# A Helical Minibinder Against a Shewanella DUF302 Protein

The target was a DUF302 domain-containing protein from Shewanella, possibly represented here by a single domain.

Target sequence: MHKFNFGCSVELLTNNIAQVTIEPGVEVTLEMLGEFDEYMSQIFNHDYALLVNKRHSYSYSFEAQLCMASQENLRATAVVFYDDNEAHLPPEFSQRRKVDELNIRLFSGINDGNKTAVNWLEEQLSTEKQLELT

Starting binder, 91 residues: MSKSAKAEIARARRRSRSVRFIRFKLIKIFRAIRQGASEEEVEALIEELKQDPAYKDVTDDDYEEFLDEYLEEYGDEFLDEMQEALEEIMQ

The two are predicted to dock like this:
């Protein structure tokens, strides 16, 4: 497990899937995102995916919203939520990133959502590899 | 799915990823401009962006869209400086 000073923790679930947890009340800034992305590029020199554990309420600044999920080898992101109020991405984020066609999907953590999310991420990593080989 | 359809999906995803990579670098340039970075510092960031392999996949329309969205949030106080940076990038 790696812990950033700004309240983000990263744990490897597999050799190509990382789980991310952010402490309550953190606003992720562009600088924090840069630190996170730099670390990801150090530990992954191949395709990887993220499982974002949304156990706590946190936010992204405007610039971070525009730049998150932009890492070179990031193929898919699963967001696992535990509160029905967080069952969807913020509308503003969805609108801003619509043209990017981000590969993000939400899962409820209450009913085996973590396992389902990991399975989905593994499928996405396999599909992306097949598309790149063609 | 056919080989041709798979190849087309892969190319579209690579372009989308390239646009995201370049937008990240562009946002760093715009932020540096807002924060009063020197012309030399901005030129160095522009050169770093143009050296990225993803640079060739991003179009003038993409850059203008990024600028428009950024200005909507932060206002147009630094429009001239940002436009000059874009012109250099789009050369």
């Amino acid at each position: 497990m790696h812990k950033f000073n700004f309240g983000c923790s990263v744990e490897l679930l597999t050799n190509n899937i990382a789980q991310v947890t952010i402490e309550p009340g953190v606003e992720v800034t562009l600088e924090m995102l840069g630190e996170f992305d730099e670390y990801m590029s150090q530990i992954f020199n191949h395709d990887y995916a993220l499982l974002v554990n949304k156990r706590h309420s946190y936010s992204y600044s405007f610039e971070a919203q525009l730049c998150m999920a932009s890492q070179e080898n990031l193929r898919a992101t699963a967001v696992v939520f535990y509160d029905d109020n967080e069952a969807h991405l913020p509308p503003e984020f969805s609108q801003r990133r619509k043209v990017d066609e981000l590969n993000i999907r939400l899962f409820s953590g209450i009913n085996d959502g973590n396992k389902t999310a990991v399975n989905w991420l593994e499928e996405q990593l396999s599909t992306e590899k097949q598309l790149e080989l063609t | 799915m056919s080989k041709s359809a798979k190849a087309e999906i892969a190319r579209a995803r690579r372009r989308s990823r390239s646009v995201r990579f370049i937008r990240f670098k562009l946002i760093k340039i715009f932020r540096a401009i807002r924060q009063g970075a020197s012309e030399e510092e901005v030129e160095a960031l522009i050169e770093e962006l143009k050296q990225d392999p993803a640079y060739k996949d991003v179009t003038d329309d993409d850059y203008e869209e990024f600028l428009d969205e950024y200005l909507e949030e932060y206002g147009d106080e630094f429009l001239d400086e940002m436009q000059e940076a874009l012109e250099e990038i789009m050369q």

All structures and binding changes described here were computed, and none was measured at the bench.

The starting design laid its first helix across the target. Near the binder's N-terminus, Lys6, Ile9, Ala10 and Arg13 gathered around target Leu131. Further along, Ser16, Arg20 and Arg23 met target Asp100, while Phe24 and Ile27 rested against target Cys67. Binder Arg31 and Arg34 formed salt bridges with target Glu63. The fourth helix added Tyr70, Glu73 and Tyr74 around target Phe62 and Glu63, with Glu73 also pairing with target Arg96.

## 1. Ala10 to Gln

The Ala10 to Gln variant, assessed against the target, showed essentially no change in predicted affinity. In the binder's first helix, alanine had packed against target Leu131. Glutamine kept that contact and added a hydrogen bond to the leucine's backbone. Such a bond at the edge of an interface may do little more than replace one to water. The edit was not kept.

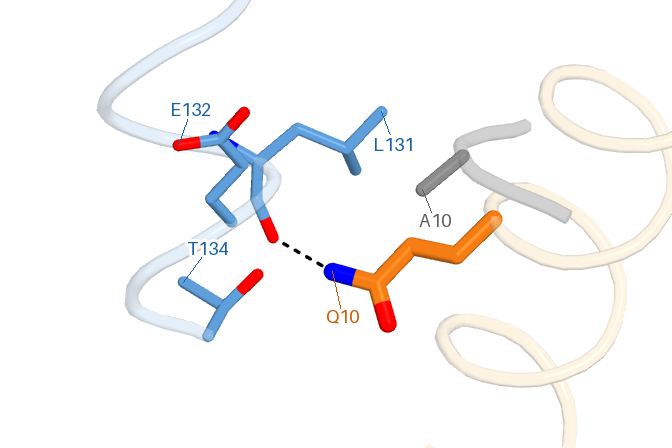
Ala10 to Gln beside target Leu131, Glu132 and Thr134, with the old side chain gray, the new one orange and target residues blue. Only one of the repeated predictions is pictured each time, with dashes for its possible hydrogen bonds; the discussion ignores those that don't recur across predictions.

## 2. Arg20 to Leu

The Arg20 to Leu variant was predicted to perform worse than the best design so far, still the starting one. From the middle of the first helix, arginine had hydrogen-bonded to the backbone of target Ala69 and Asp100 and packed against Ser70, Asp100 and Leu102. With leucine, the binder could not be placed reliably. Arginine's reach and hydrogen-bond donors probably outweighed its proximity to the positive target Arg97, and it was retained.

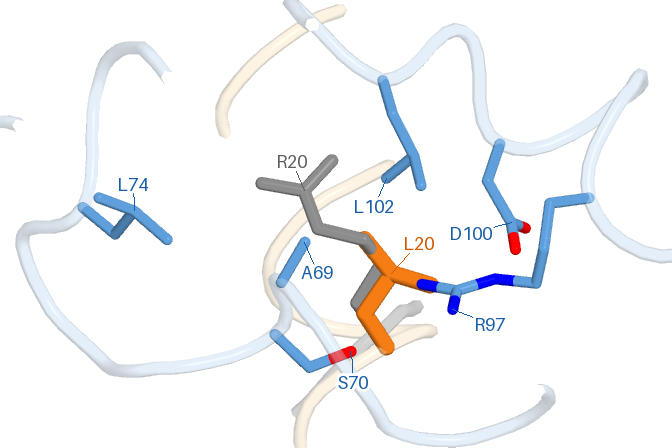
Arg20 to Leu with target Ala69, Ser70, Arg97, Asp100 and Leu102.

## 3. Lys6 to Ile and Ala7 to Gln

Together, Lys6 to Ile and Ala7 to Gln appeared to leave predicted binding about the same. Lysine had lain against target Leu131, whereas isoleucine lay against Thr134. Binder Ala7 had only grazed that threonine, and glutamine found no lasting partner. This end of the first helix seemed tolerant of change, and neither edit was kept.

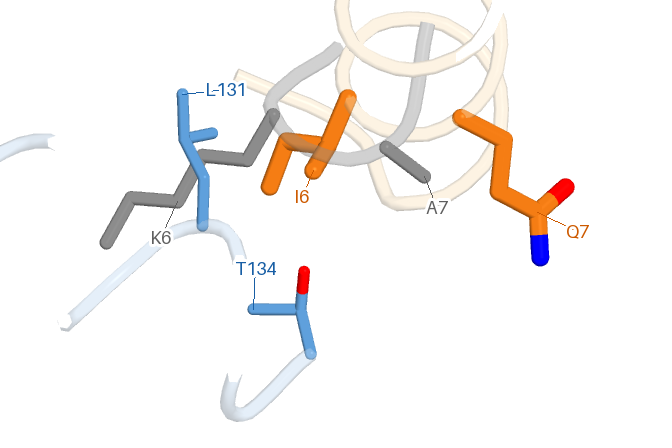
Lys6 to Ile and Ala7 to Gln near target Leu131 and Thr134.

## 4. Ala7 to Ser and Tyr55 to Arg

When introduced into this binder, Ala7 to Ser and Tyr55 to Arg improved predicted binding. Serine gave up alanine's faint touch on target Thr134, and position 55, in the third helix, had no consistent target contact before or after. Binder Arg20 no longer sat close to target Arg97, which may have eased repulsion, but the edited residues' own contacts did not explain the gain. Neither edit could be credited alone, and both were carried forward.

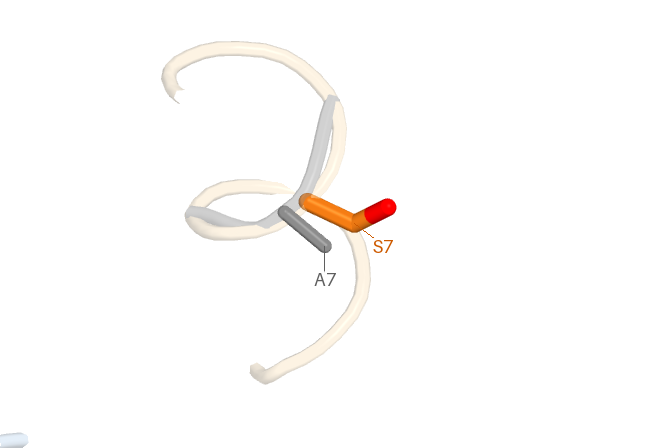
Ala7 to Ser, with the old binder laid onto the new pose and no target residue near enough to draw.

## 5. Arg15 to His and Phe24 to Leu

The variant combining Arg15 to His and Phe24 to Leu was expected to bind more weakly. Arg15 had merely brushed target Val99, and histidine made no stable contact. Phe24, also in the first helix, had covered target Leu30, Leu33 and Cys67, of which leucine reached only the last. Binder Phe21, Ile27 and Arg31 lost some packing too. Poorer coverage of the hydrophobic patch was the likelier cause, although the edits were not separated. Both were dropped.

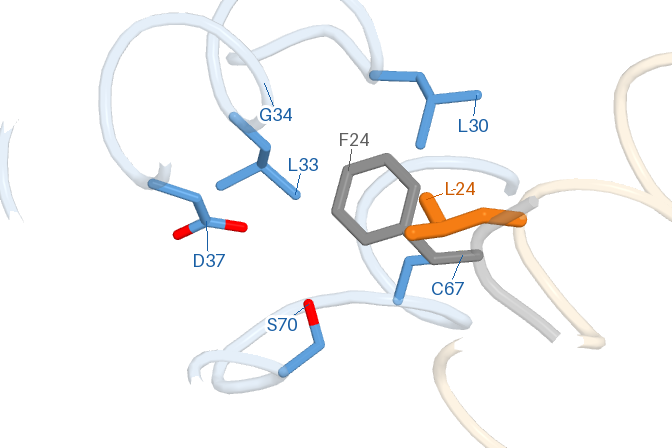
Phe24 to Leu facing target Leu30, Leu33, Cys67 and Ser70.

## 6. Glu73 to Gly

Glu73 to Gly brought a large loss in predicted affinity. The glutamate, in the binder's fourth helix, had packed against target Phe62, and with glycine no dependable pose emerged. Glycine offers no side chain for packing and tends to loosen helices, either of which might have contributed. Glutamate stayed.

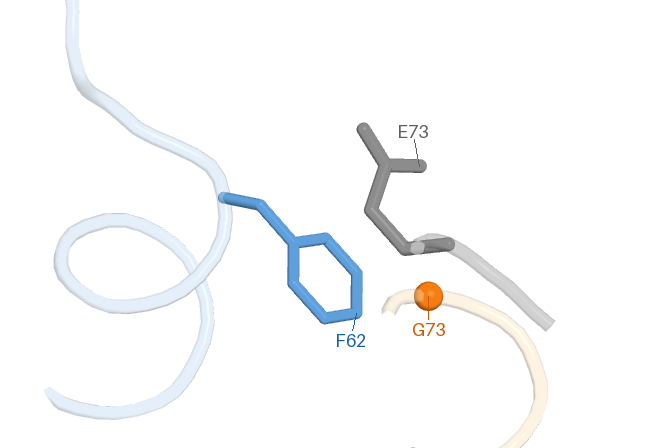
Glu73 to Gly beside target Phe62.

## 7. Tyr70 to Ile

Against the target, the Tyr70 to Ile variant was predicted to fall short of the best design so far. Tyrosine had reached from the fourth helix to pack on target Glu63 and hydrogen-bond to it. Isoleucine, whose side chain cannot donate such a bond, touched target Phe62 instead. Binder Arg31 and Tyr74 also lost their packing on Glu63, and Arg20 rearranged its contacts. The tyrosine seemed to help organize the residues around this acidic side chain, and the edit was discarded.

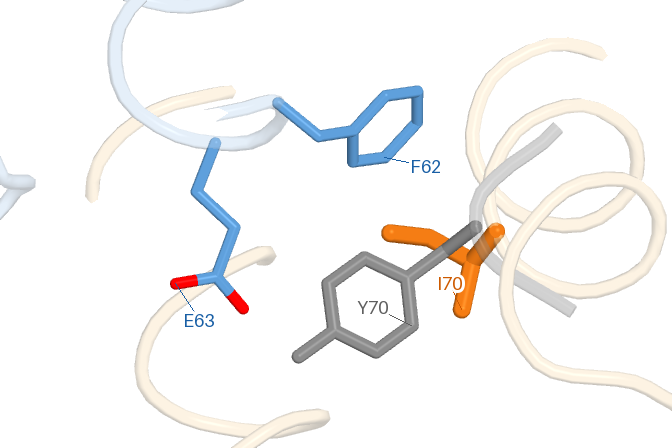
Tyr70 to Ile with target Phe62 and Glu63.

## 8. Glu73 to Ala

Glu73 to Ala appeared to impair predicted binding severely. Like glutamate, alanine packed against target Phe62, so the contacts did not account for the loss. Alanine also favors helices, making flexibility an inadequate explanation for both this result and that with glycine. Glutamate's length or charge may have mattered: it had paired with target Arg96 in the starting design, though not in the best design so far. It was retained.

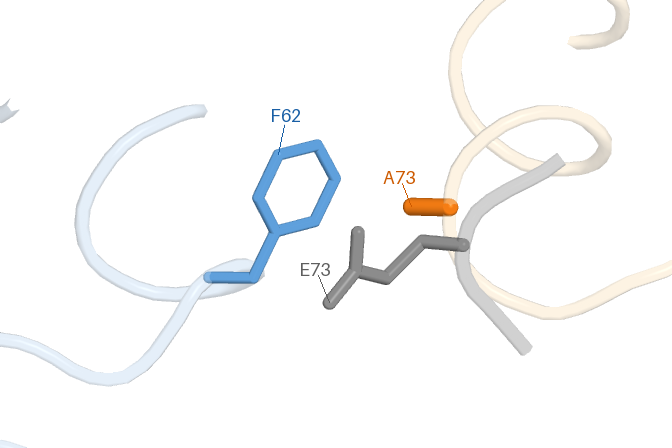
Glu73 to Ala beside target Phe62.

## 9. Ser16 to Phe and Arg20 to Leu

Introduced together, Ser16 to Phe and Arg20 to Leu greatly weakened predicted binding. Both original side chains had hydrogen-bonded to the backbone of target Asp100, which neither hydrophobic replacement could do, and the complex had no trustworthy pose. Leucine had already been unfavorable alone, so the share due to phenylalanine was uncertain. Neither edit was kept.

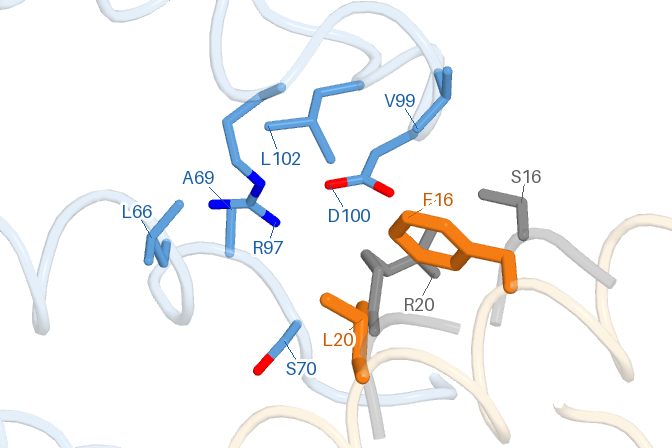
Ser16 to Phe and Arg20 to Leu near target Ala69, Ser70, Val99, Asp100 and Leu102.

## 10. Phe78 to Tyr

The Phe78 to Tyr variant was expected to bind more tightly. Position 78 lay in a binder loop, where neither ring made lasting contact with the target. The only change noted at the interface was that binder Arg23 stopped packing on target Leu66, which did not explain the gain. The added hydroxyl may have acted indirectly, through the binder's own structure. Tyr78 joined Ser7 and Arg55 in the best design so far.

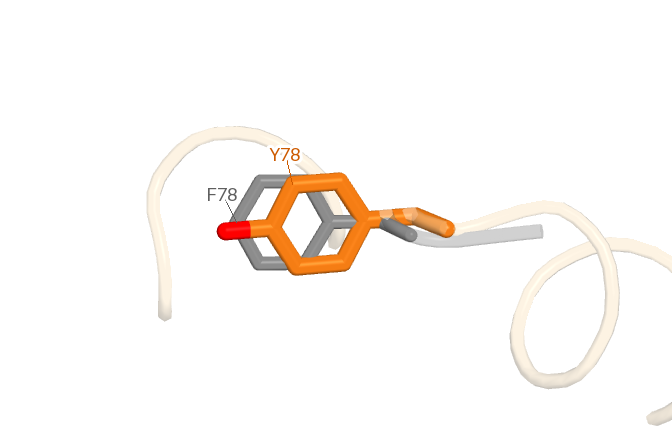
Phe78 to Tyr, with no target residue close enough to be shown.

## 11. Arg17 to Gln and Glu69 to Lys

Arg17 to Gln with Glu69 to Lys gave a loss in computed affinity. Arg17, in the first helix, had packed on target Glu72 while lying near the like-charged Arg75, and glutamine scarcely reached Glu72. In the fourth helix, Glu69 had formed a salt bridge with target Arg96, whereas lysine only skimmed Phe62. Binder Arg23 and Phe66 gained packing on target Leu66, but binder Phe24 and Lys28 lost it on target Leu33 and Leu30, respectively. The charge reversal was a plausible but unisolated cause, and both edits were dropped.

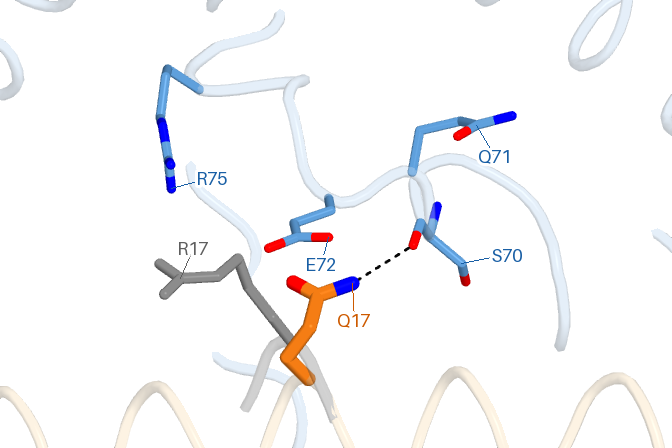
Arg17 to Gln with target Ser70, Gln71, Glu72 and Arg75.

## 12. Ser16 to Asn

The Ser16 to Asn variant performed worse in prediction than the best design so far. Serine's hydroxyl had bonded to the backbone of target Asp100, while asparagine made only glancing contact with target Val99, Asp100 and Glu101. Polarity alone was apparently insufficient, and the bond probably depended on a short side chain placing its donor precisely. Serine remained.

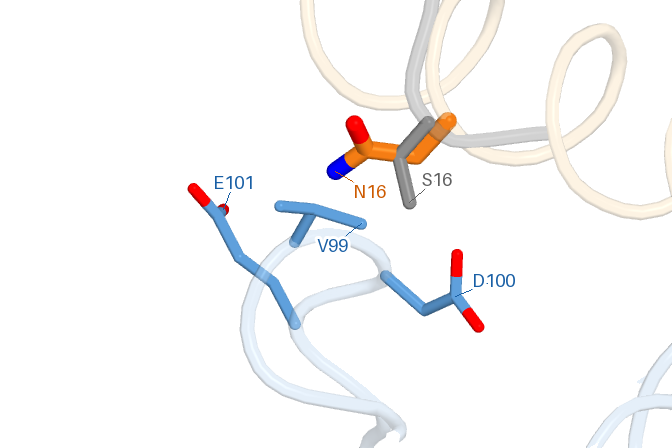
Ser16 to Asn beside target Val99, Asp100 and Glu101.

## 13. Tyr70 to Gln

Tyr70 to Gln appeared to impair predicted binding. Glutamine can donate hydrogen bonds, yet it reproduced neither tyrosine's bond to target Glu63 nor its packing there, and only brushed target Phe62. Taken with the isoleucine result, this suggested a need for a ring and a well-placed donor together. The edit was not kept.

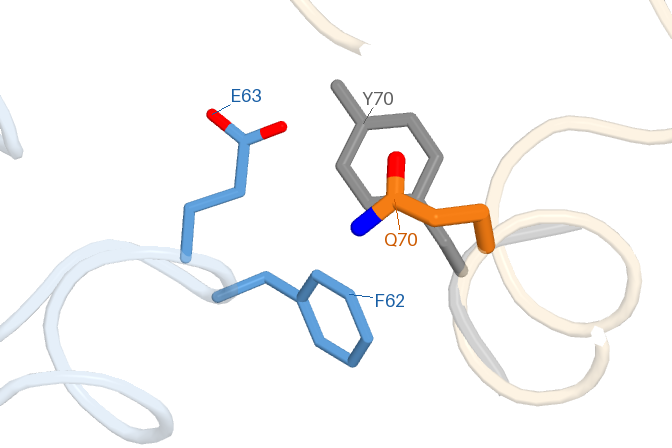
Tyr70 to Gln with target Phe62 and Glu63.

## 14. Ser16 to Thr and Arg20 to Leu

When placed in this binder, Ser16 to Thr and Arg20 to Leu sharply reduced predicted binding. Serine had bonded to the backbone of target Asp100, and arginine had packed on target Ser70 and Asp100. Although threonine preserved a hydroxyl, the variant had no reliable pose. Every variant containing Leu20 shared that problem, so little could be concluded about threonine itself. Both edits were discarded.

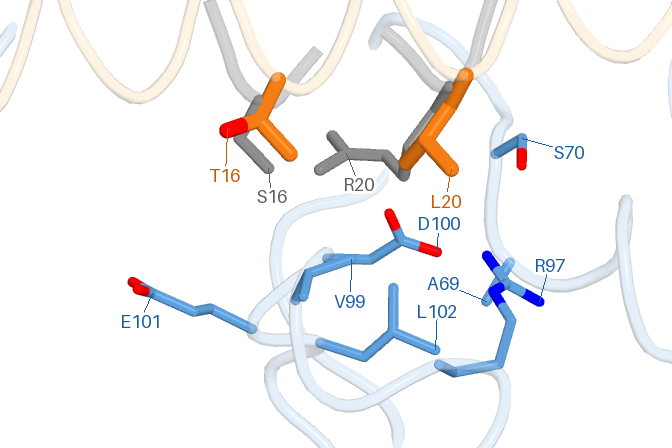
Ser16 to Thr and Arg20 to Leu near target Ser70, Arg97, Asp100 and Leu102.

## 15. Arg23 to Asp

The Arg23 to Asp variant was expected to bind far more weakly. From the first helix, arginine had formed a salt bridge with target Asp100 despite the nearby Arg97. Aspartate paired with target Arg96 instead, and the binder shifted. Binder Arg20 lost its packing on target Asp100, Phe24 on Leu33, and Lys28 on Leu30. The new salt bridge apparently could not compensate for disturbing the wider interface, so arginine stayed.

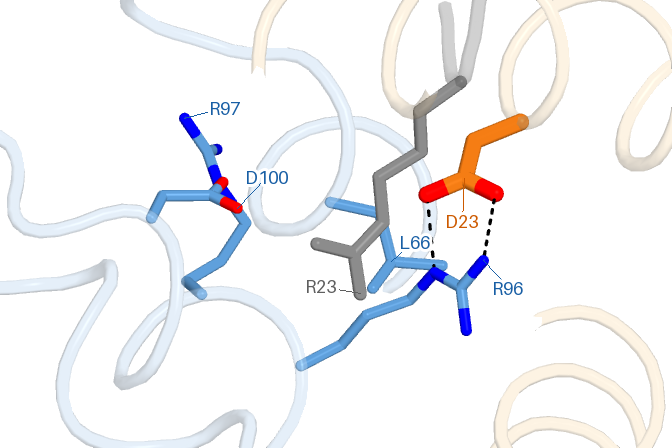
Arg23 to Asp among target Leu66, Arg96, Arg97 and Asp100.

## 16. Ile27 to His and Arg34 to Glu

Ile27 to His with Arg34 to Glu produced a large loss in predicted affinity. Ile27 had nestled among target Leu30, Glu63, Leu66 and Cys67, and Arg34 had formed a salt bridge with Glu63. The variant could not be positioned with confidence. A polar ring in a largely hydrophobic site, or an acid facing another acid, could each have been responsible. Neither of these first-helix edits was kept.

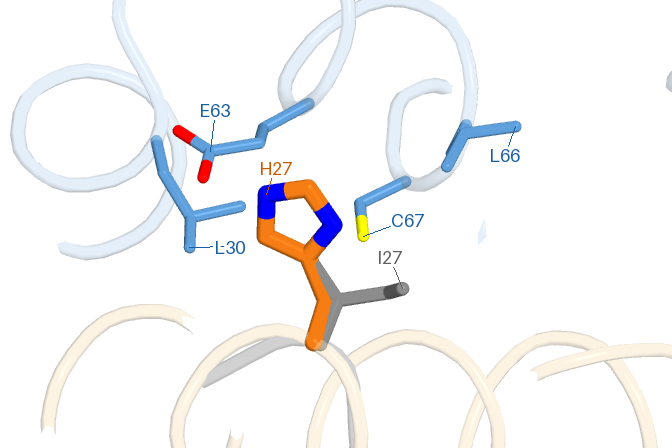
Ile27 to His, with the variant laid onto the earlier design's pose, beside target Leu30, Glu63, Leu66 and Cys67.

## 17. Arg31 to His

Against the target, the Arg31 to His variant was predicted to outperform the best design so far. The first-helix arginine had packed on target Leu30, Glu31 and Glu63 and formed salt bridges with the glutamates. Histidine gave up target Glu31, kept the packing on Leu30 and Glu63, and hydrogen-bonded to Glu63. A compact ring may have fitted better than a flexible charged chain, particularly as binder Arg34 already supplied Glu63 with a countercharge. The edit was carried forward.

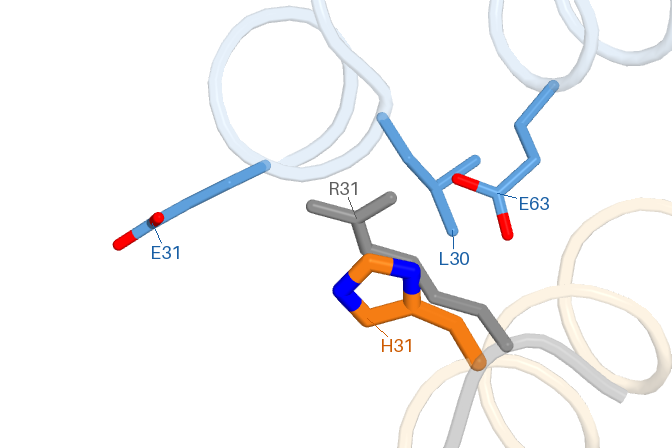
Arg31 to His with target Leu30, Glu31 and Glu63.

## 18. Tyr70 to Gln

Tyr70 to Gln, now alongside binder His31, appeared to weaken predicted binding greatly. Tyrosine's packing and hydrogen bond with target Glu63 gave way to faint contacts with Phe62, Glu63 and Leu66. Binder Arg23 gained contacts with target Leu66 and Arg96, while binder Arg17 lost its bond to the target Glu72 backbone and its packing on Arg75, and Arg20 left target Leu102. His31 evidently could not stand in for the tyrosine, which was retained.

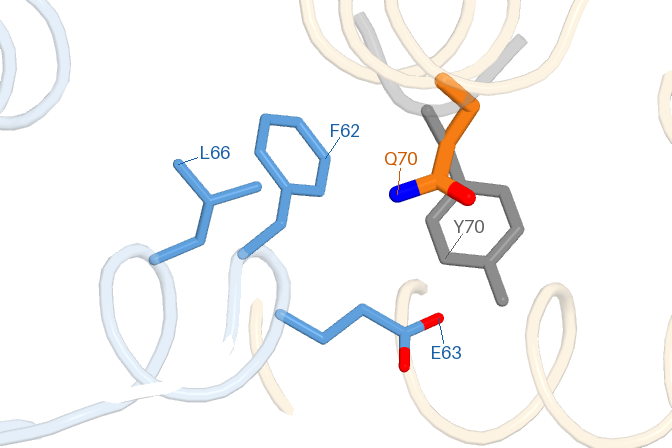
Tyr70 to Gln with target Phe62, Glu63 and Leu66.

## What the target favors

The best design overall came from variant 17 and carried Ala7 to Ser, Arg31 to His, Tyr55 to Arg and Phe78 to Tyr. It had a confidently modelled interface and was predicted to bind far better than the start.

Final sequence: MSKSAKSEIARARRRSRSVRFIRFKLIKIFHAIRQGASEEEVEALIEELKQDPARKDVTDDDYEEFLDEYLEEYGDEYLDEMQEALEEIMQ

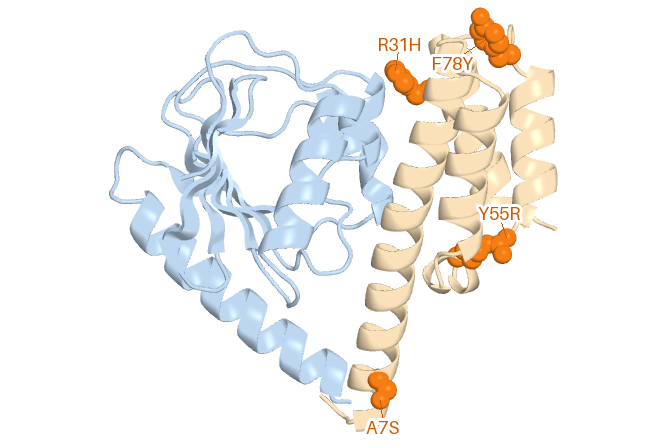
The final complex, with the target pale blue, the binder pale orange and the side chains that differ from the start as orange spheres.

The predictions favored a binder that served three neighboring regions of the target. Around target Asp100, they preferred a small hydroxyl at binder position 16 and arginines at 20 and 23, even with target Arg97 nearby. Over target Leu30, Leu33, Leu66 and Cys67, they pointed to an aromatic ring at binder position 24 and a branched hydrophobe at 27, though both were edited only in pairs. Around target Phe62 and Glu63, they favored binder His31, Tyr70 and Glu73, with Arg34 providing a salt bridge.

The edge near target Leu131 was more forgiving, and some predicted gains came from positions without steady target contacts. The changes to avoid were leucine at binder position 20, asparagine at 16, small residues at 73 and isoleucine or glutamine at 70. Charge reversal was also disfavored, clearly at position 23 and, on the weaker evidence of paired edits, at 34 and 69.